Client: The target is bacterial uracil-DNA glycosylase.

Target sequence: MDVSWKLQIQQFIDDVRQNLDAARVEPGFTRGDPRLRALAAATVEALAAERGQDAAPPWAVNVPPLAHPWFVSGIENLKAAALVESPVYFRRRNIFVLGNFLARA

Starting binder: NPGLGPYDGEANPNNVGLVLIELDKQVREHPGFSARTLEKLLEIAEAIERFFRRANAREPAPEYRRYAARARRVAALIRAQLRRLA

This is the structural model for those sequences.
């Protein structure tokens, strides 16, 4: 498990919540990692939808869904919670996050 | 509950099938879910069954029928667990 990307995705979420222009360009920490690219794309779609935006940035639209389900927490006992709680923007890309993934508190 | 949203729209049947396999595993391996969690998992199992029934109606395929049947059995397992909690 790479703790660095978890901190970087959280910072990205905070940046986008402060200013949606932060999502205009794909973040550098996802480079070379299809799972991180898909996670960031789903995150941007979800955050844009919270603000009533109908379209994600072109870079996010072009990121394909994963070939296999990814349960982001990596904790077996939390998979049922992720199945229940993961928002549609993540599920469409085969990603299962806990319901608090996008929350600041 | 946005997490219980639909397996309607443009979901990939392959992905939905893999989710069903994981749901089935979670229900069989974790007998201690609360009634509230079981009710939410039941909604997911029923949504997956409907997804594969609709997929089969649109483009008949043995795998869609098999996944629909599996989702129905997972729902039955969840209902049995709910009855034991009542």
């Amino acid at each position: 498990m790479d703790v660095s990307w978890k901190l970087q995705i959280q910072q990205f979420i905070d940046d986008v919540r402060q200013n949606l222009d932060a999502a205009r360009v794909e973040p550098g920490f996802t480079r070379g990692d299809p799972r991180l690219r898909a996670l960031a794309a789903a995150t941007v779609e979800a955050l844009a939808a919270e603000r009533g935006q109908d379209a994600a940035p072109p870079w996010a639209v072009n990121v394909p869904p994963l070939a296999h389900p990814w349960f982001v927490s990596g904790i077996e006992n939390l998979k049922a919670a992720a199945l229940v709680e993961s928002p549609v923007y993540f599920r469409r890309r085969n990603i299962f996050v806990l319901g608090n993934f996008l929350a600041r508190a | 509950n946005p997490g219980l949203g639909p397996y309607d729209g443009e979901a990939n049947p392959n992905n939905v099938g893999l989710v069903l396999i994981e749901l089935d595993k979670q229900v069989r391996e974790h007998p201690g879910f609360s009634a509230r969690t079981l009710e939410k998992l039941l909604e997911i199992a029923e949504a997956i069954e409907r997804f594969f029934r609709r997929a089969n109606a649109r483009e008949p395929a043995p795998e869609y029928r098999r996944y629909a049947a599996r989702a129905r059995r997972v729902a039955a397992l969840i209902r049995a667990q709910l009855r034991r909690l009542a």

Consultant: All structures and outcomes here are computed predictions, with nothing measured in a lab.

Client: Binder Leu18, in helix 1, rests against target His68 and Pro69. Is binding gained or reduced with p.Leu18Glu?

Consultant: Gained, in the prediction. Glu18 keeps both contacts and hydrogen-bonds to target His68, which leucine's side chain cannot do and which probably explains the gain. Binder Pro6 also meets target Arg91. This becomes the running best.

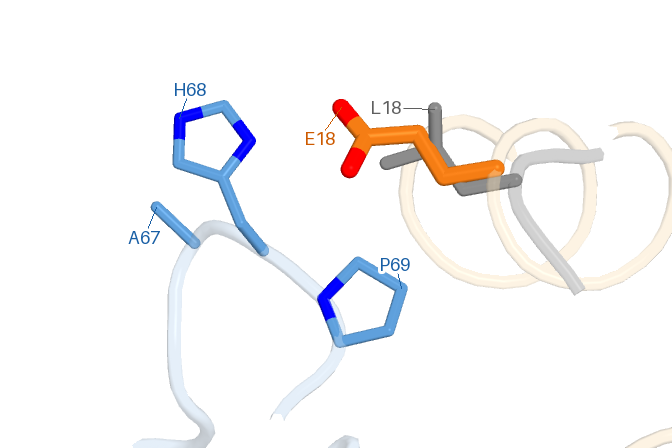
Binder p.Leu18Glu beside target Ala67, His68 and Pro69, with the old side chain gray, the new orange and target residues blue. Dashes in these pictures mark polar contacts in a single prediction; a bond that most other predictions lack is treated as absent in the text.

Client: Binder Glu10 has no steady contact, Gln26 hydrogen-bonds to target Glu76 and touches target Lys79, and binder Lys40 meets target Val84. Does the p.Glu10Lys, p.Gln26Glu, p.Lys40Arg variant bind less well than the running best?

Consultant: Yes, far less well by prediction, with no reliable placement on the target. Binder Glu26 may repel target Glu76, though no mutation is isolated.

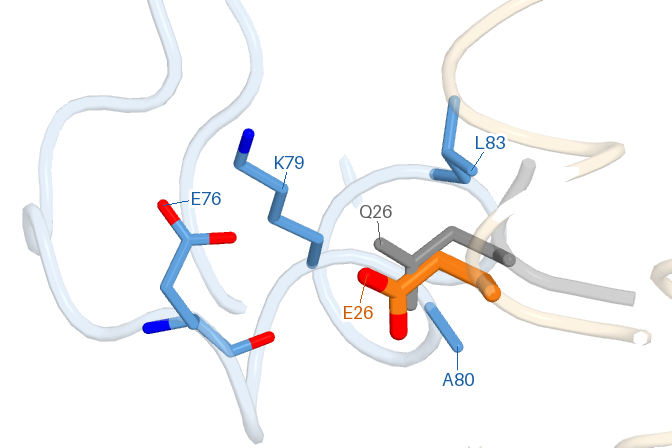
Binder p.Gln26Glu near target Glu76 and Lys79.

Client: Binder Val19, in helix 1, touches target Pro69 and Phe96; binder loop residue His30 grazes target Glu76 and Asn77. Should p.Val19Tyr with p.His30Tyr be considered a downgrade?

Consultant: Yes, a large predicted downgrade, leaving the docking uncertain. Tyrosine may be too bulky for valine's space, but either mutation could be responsible.

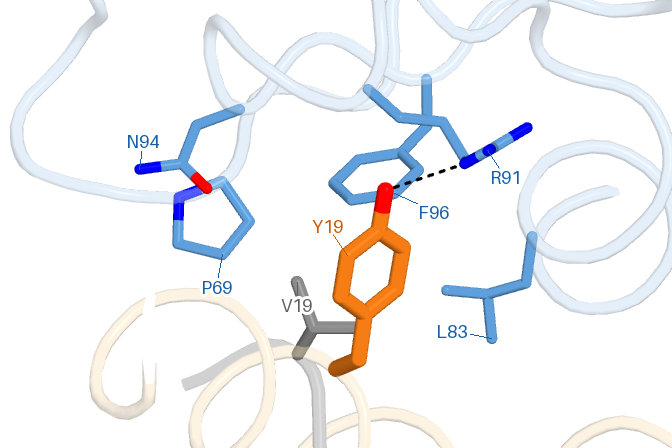
Binder p.Val19Tyr near target Pro69, Leu83 and Phe96.

Client: Binder Leu41, in helix 2, lies against target Val84. What's the binding outcome of p.Leu41Tyr?

Consultant: A large predicted reduction, with no convincing complex. The bigger, polar-tipped ring probably cannot fit against this hydrophobic target helix.

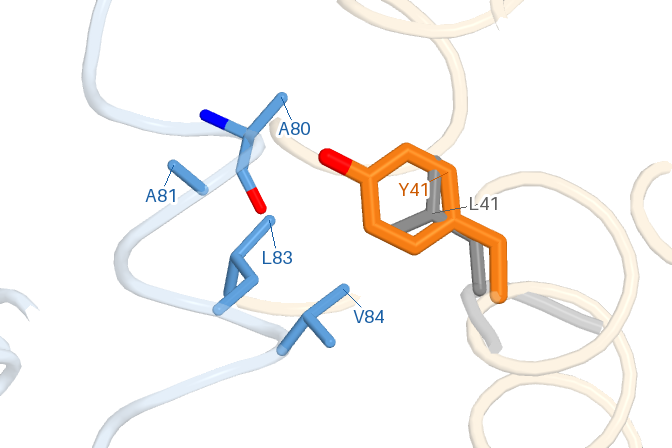
Binder p.Leu41Tyr near target Ala80, Leu83 and Val84.

Client: Binder Glu22, in helix 1, touches target Phe71 and forms a salt bridge with target Lys79, close to the target's negative Glu76. What does p.Glu22Ser do to binding?

Consultant: It greatly weakens predicted binding, and no dependable pose emerges. Short, neutral serine likely sacrifices both packing and charge pairing, outweighing any relief from repulsion.

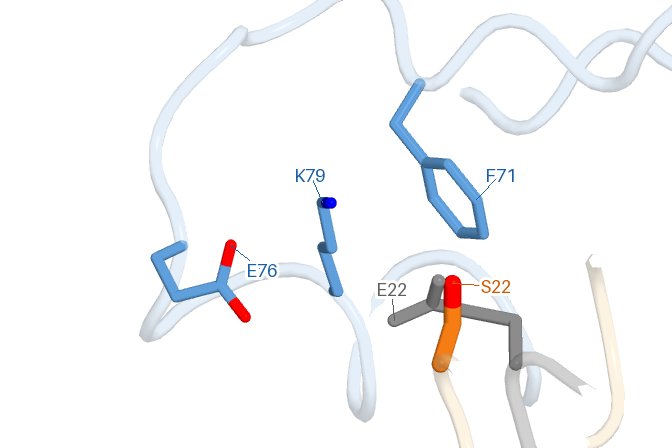
Binder p.Glu22Ser near target Phe71, Glu76 and Lys79.

Client: Binder Leu4's backbone bonds to target Arg91, and binder Asn15 touches target Asn94. Binder Glu18 and Gln26 hydrogen-bond to target His68 and Glu76, respectively. Would p.Leu4Tyr, p.Asn15His, p.Glu18Leu and p.Gln26Phe together disrupt binding?

Consultant: Yes, predicted binding is severely disrupted, and the binder's position is unclear. Removing two hydrogen-bonding side chains while adding three rings plausibly contributes.

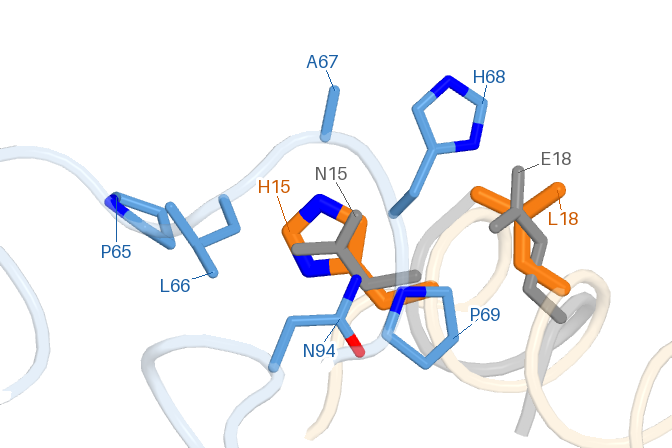
Binder p.Asn15His and p.Glu18Leu near target His68, Pro69 and Asn94.

Client: Binder Val16 in helix 1 and Pro31 in a loop lack steady contacts, while His30 brushes target Glu76 and Asn77. Is binding gained or reduced with p.Val16Ala, p.His30Ser and p.Pro31Asp?

Consultant: Predicted binding is gained, and all three join the running best. None of the new residues steadily touches the target, so contacts don't explain it.

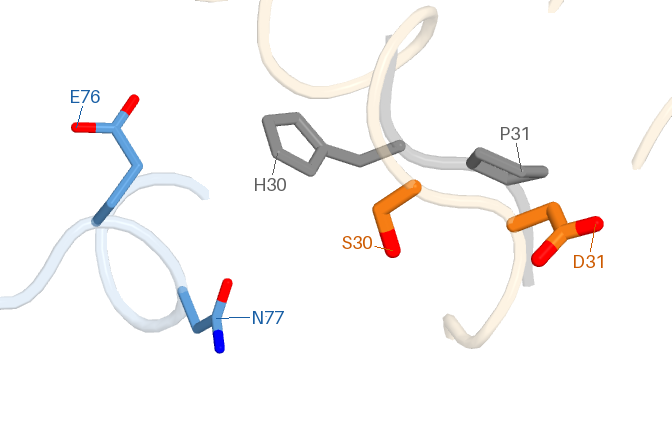
Binder p.His30Ser and p.Pro31Asp with target Glu76 and Asn77.

Client: Binder Leu4 now skims target Arg91, binder Val19 meets target Pro69 and Phe96, and binder Glu29 sits near the target's like-charged Glu76. Does the p.Leu4Val, p.Val19Ala, p.Glu29Val variant bind less well?

Consultant: Yes, much less well as modelled, without a trustworthy pose. Alanine may leave a gap in the hydrophobic contact at position 19, though its effect isn't isolated.

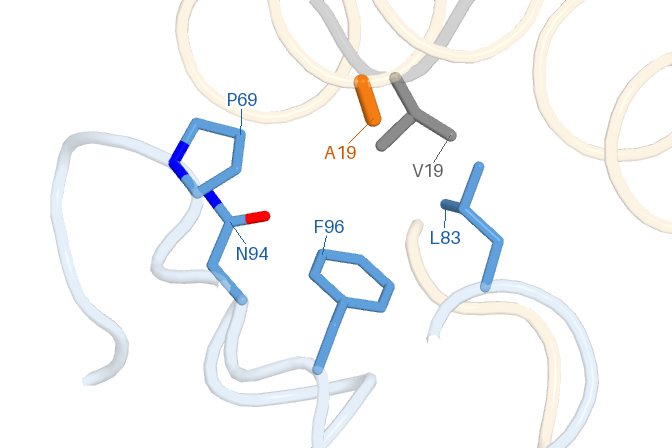
Binder p.Val19Ala near target Pro69 and Phe96.

Client: Binder Pro13 and Asn14, early in helix 1, make no lasting contacts. Is p.Pro13Gln with p.Asn14Thr a downgrade?

Consultant: No, essentially a lateral move in the prediction. Thr14 only grazes target His68, apparently adding little. The running best stays.

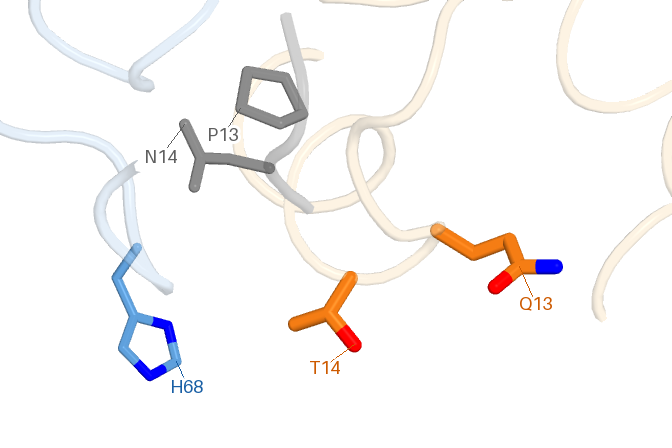
Binder p.Pro13Gln and p.Asn14Thr with target His68, the old binder laid onto the new pose.

Client: Binder Glu18 hydrogen-bonds to target His68 and touches target Pro69. What's the outcome of p.Glu18Leu alone?

Consultant: A reduction in predicted binding. Leucine keeps the packing but loses the hydrogen bond, supporting that bond's value. Glu18 stays.

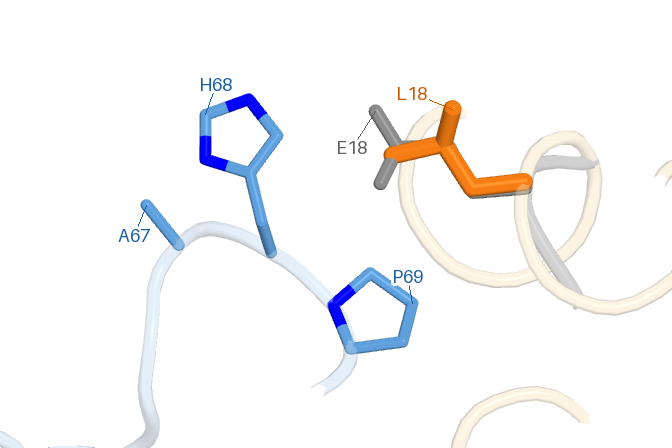
Binder p.Glu18Leu near target His68 and Pro69.

Client: Binder loop residue Asn12 has no steady partner, and Asn15 now only brushes target Asn94. What do p.Asn12Asp and p.Asn15Gln do to binding?

Consultant: They strengthen predicted binding and are carried forward. The pose shifts, and Gln15 hydrogen-bonds to the backbone of target Leu66, perhaps through its longer reach, while Asp12 stays unengaged. The backbones of binder Asn1 and Leu4 bond to target Arg91, and Leu4 meets target Val88. Neither mutation can take sole credit.

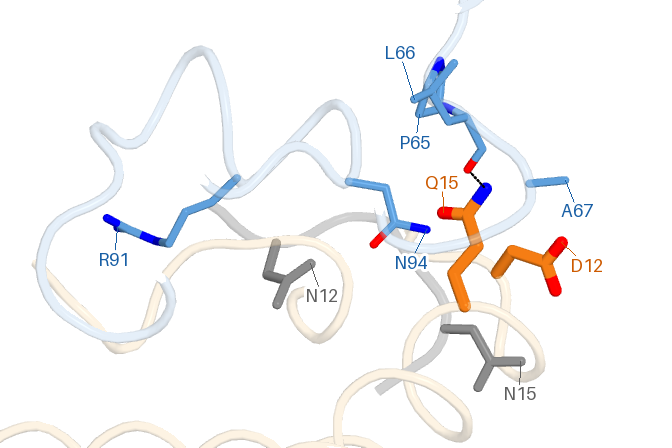
Binder p.Asn12Asp and p.Asn15Gln with target Leu66, Arg91 and Asn94.

Client: Binder Gly9 sits in a loop without steady target contact. Would p.Gly9Asp disrupt binding?

Consultant: Yes, severely, in the prediction. Asp9 finds no partner. Binder Gln15 gains contact with target Asn94, but binder Asn1 and Leu4 lose their hold on the target's Val88 and Arg91 patch. Glycine's flexibility may support this loop arrangement.

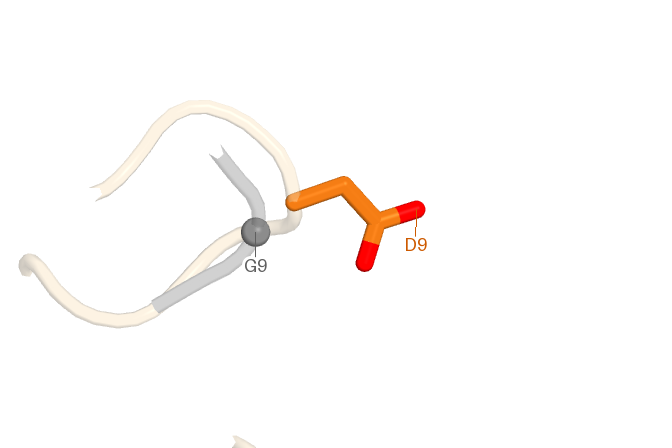
Binder p.Gly9Asp, with no target residue close enough to draw.

Client: Binder Asn1 and Gln26 bond to target Arg91 and Glu76, respectively; binder Leu23 and Leu41 cover target Leu83 and Val84. Is binding gained or reduced with p.Asn1Glu, p.Leu23Ala, p.Gln26Tyr and p.Leu41Ala?

Consultant: Sharply reduced, as computed, with no credible docking. Shortening both leucines probably strips hydrophobic packing, although the other mutations may contribute.

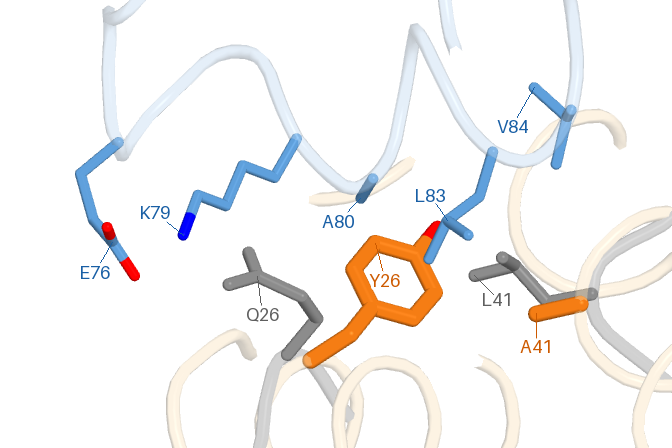
Binder p.Gln26Tyr and p.Leu41Ala near target Glu76, Lys79 and Val84, the variant laid onto the earlier pose.

Client: Binder loop residues Gly9 and Ser30, and Gln81 in helix 3, lack steady contacts. Does the p.Gly9Asp, p.Ser30Gly, p.Gln81Arg variant bind less well?

Consultant: Yes, less well by prediction. No new side chain engages the target. Binder Gln15 gains contact with target Asn94 as binder Pro6 loses it, and binder Asn1 and Leu4 lose their bonds to target Arg91, again suggesting a disturbed loop.

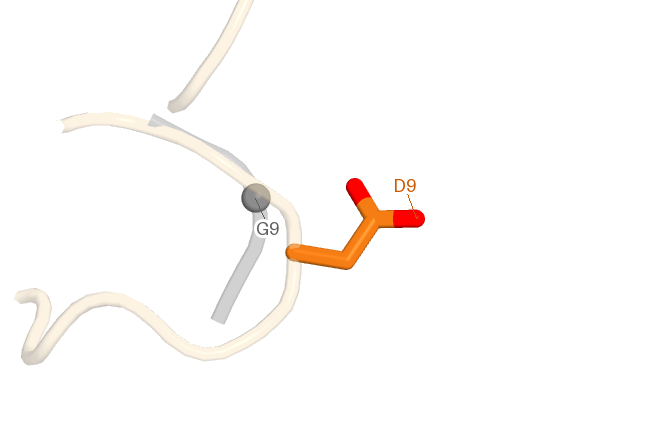
Binder p.Gly9Asp, with no target residue within drawing range.

Client: Binder Leu4 holds target Val88 and Arg91, binder Leu23 meets target Leu83, and binder Ile44, in helix 2, touches target Leu83 and Val84. Should p.Leu4Asp, p.Leu23Val and p.Ile44Trp together count as a downgrade?

Consultant: Yes, a steep predicted downgrade, with the pose unresolved. Added charge, a shorter side chain and a bulky ring could each spoil the hydrophobic fit.

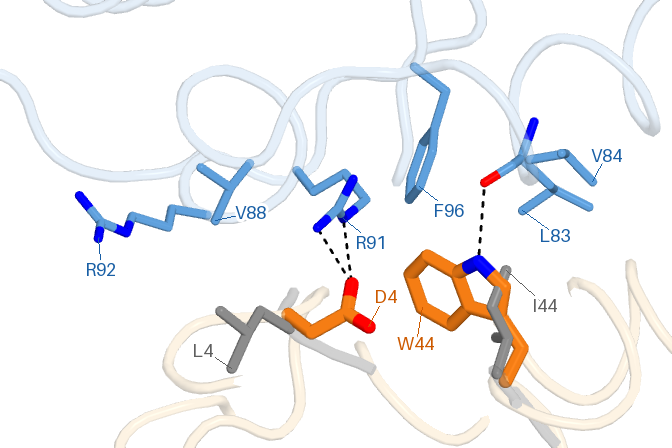
Binder p.Leu4Asp and p.Ile44Trp near target Leu83, Val84, Val88 and Arg91.

Client: Binder loop residues Gly9, Glu10 and Ala11, and Glu43 in helix 2, have no stable target contacts. What's the outcome of p.Gly9Asp, p.Glu10Phe, p.Ala11Val and p.Glu43Gln?

Consultant: A predicted improvement, giving a new running best. Asp9 now touches target Val88 and forms a salt bridge with target Arg91; the other three make no steady contact. Binder Asn1 and Leu4 let go, but binder Pro6's backbone bonds to target Arg91, and binder Tyr7 rests on target Val84 and bonds to its backbone. Since Asp9 appears in two poorer variants, its new neighbors may reshape the loop so that it can reach.

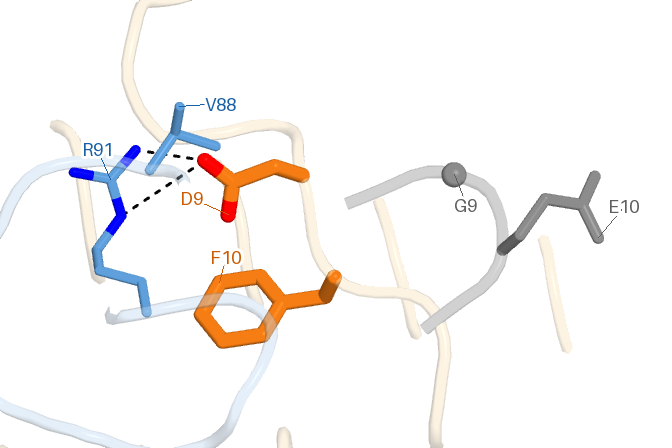
Binder p.Gly9Asp and p.Glu10Phe with target Val88 and Arg91, the old binder laid onto the new pose.

Client: Binder Glu22 still touches target Phe71 and pairs with target Lys79, near target Glu76. What does p.Glu22Lys do to binding?

Consultant: It greatly weakens predicted binding. Lys22 still touches target Phe71, but the salt bridge gives way to like charges side by side. Together with the serine variant, this suggests that pairing with target Lys79 matters.

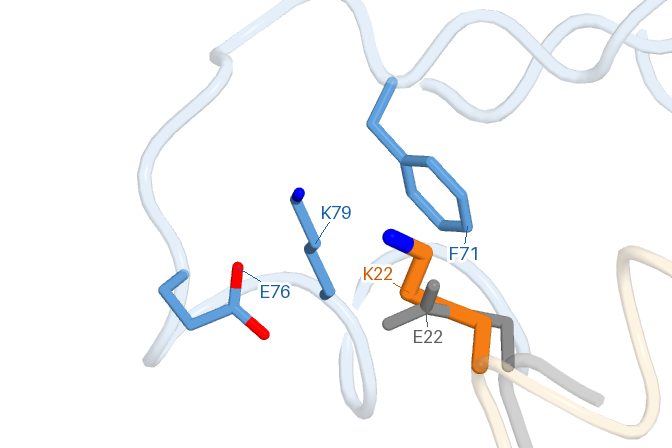
Binder p.Glu22Lys near target Phe71, Glu76 and Lys79.

Client: Which design is best overall?

Consultant: The one combining p.Gly9Asp, p.Glu10Phe, p.Ala11Val, p.Asn12Asp, p.Asn15Gln, p.Val16Ala, p.Leu18Glu, p.His30Ser, p.Pro31Asp and p.Glu43Gln. Its interface is confidently modelled, and its predicted binding is far better than the starting binder's.

Final sequence: NPGLGPYDDFVDPNQAGEVLIELDKQVRESDGFSARTLEKLLQIAEAIERFFRRANAREPAPEYRRYAARARRVAALIRAQLRRLA

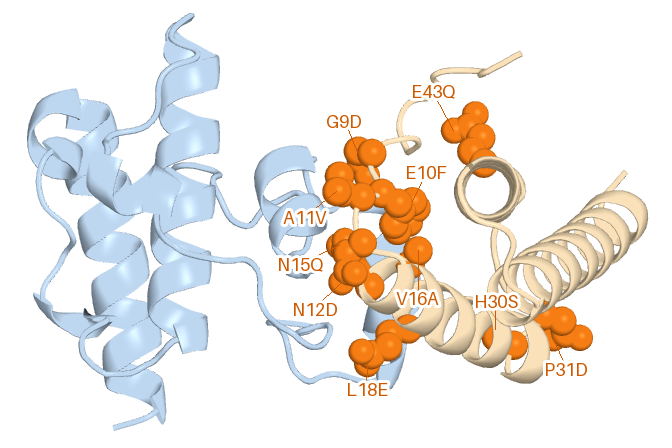
The final complex, target pale blue and binder pale orange, with side chains that differ from the start as orange spheres.

Client: What does this target want from a binder?

Consultant: The predictions favor glutamate at binder positions 18 and 22, facing target His68 and Lys79; single mutations support both. Binder Lys25 and Gln26 supply charged and polar partners for target Glu76.

They also favor medium-sized hydrophobic side chains: binder Val19 against target Phe96, and binder Leu23, Leu41 and Ile44 over the target's Leu83 and Val84 patch. Of these, only position 41 is changed alone. Around target Val84, Val88, Arg91 and Asn94, the favored design uses binder Pro6, Tyr7, Asp9 and Gln15, an arrangement that comes from combined mutations.

The predictions argue against removing or reversing the charge at binder position 22, returning to leucine at 18, enlarging or trimming those hydrophobic residues, and introducing Asp9 without the mutations that accompany it in the final design.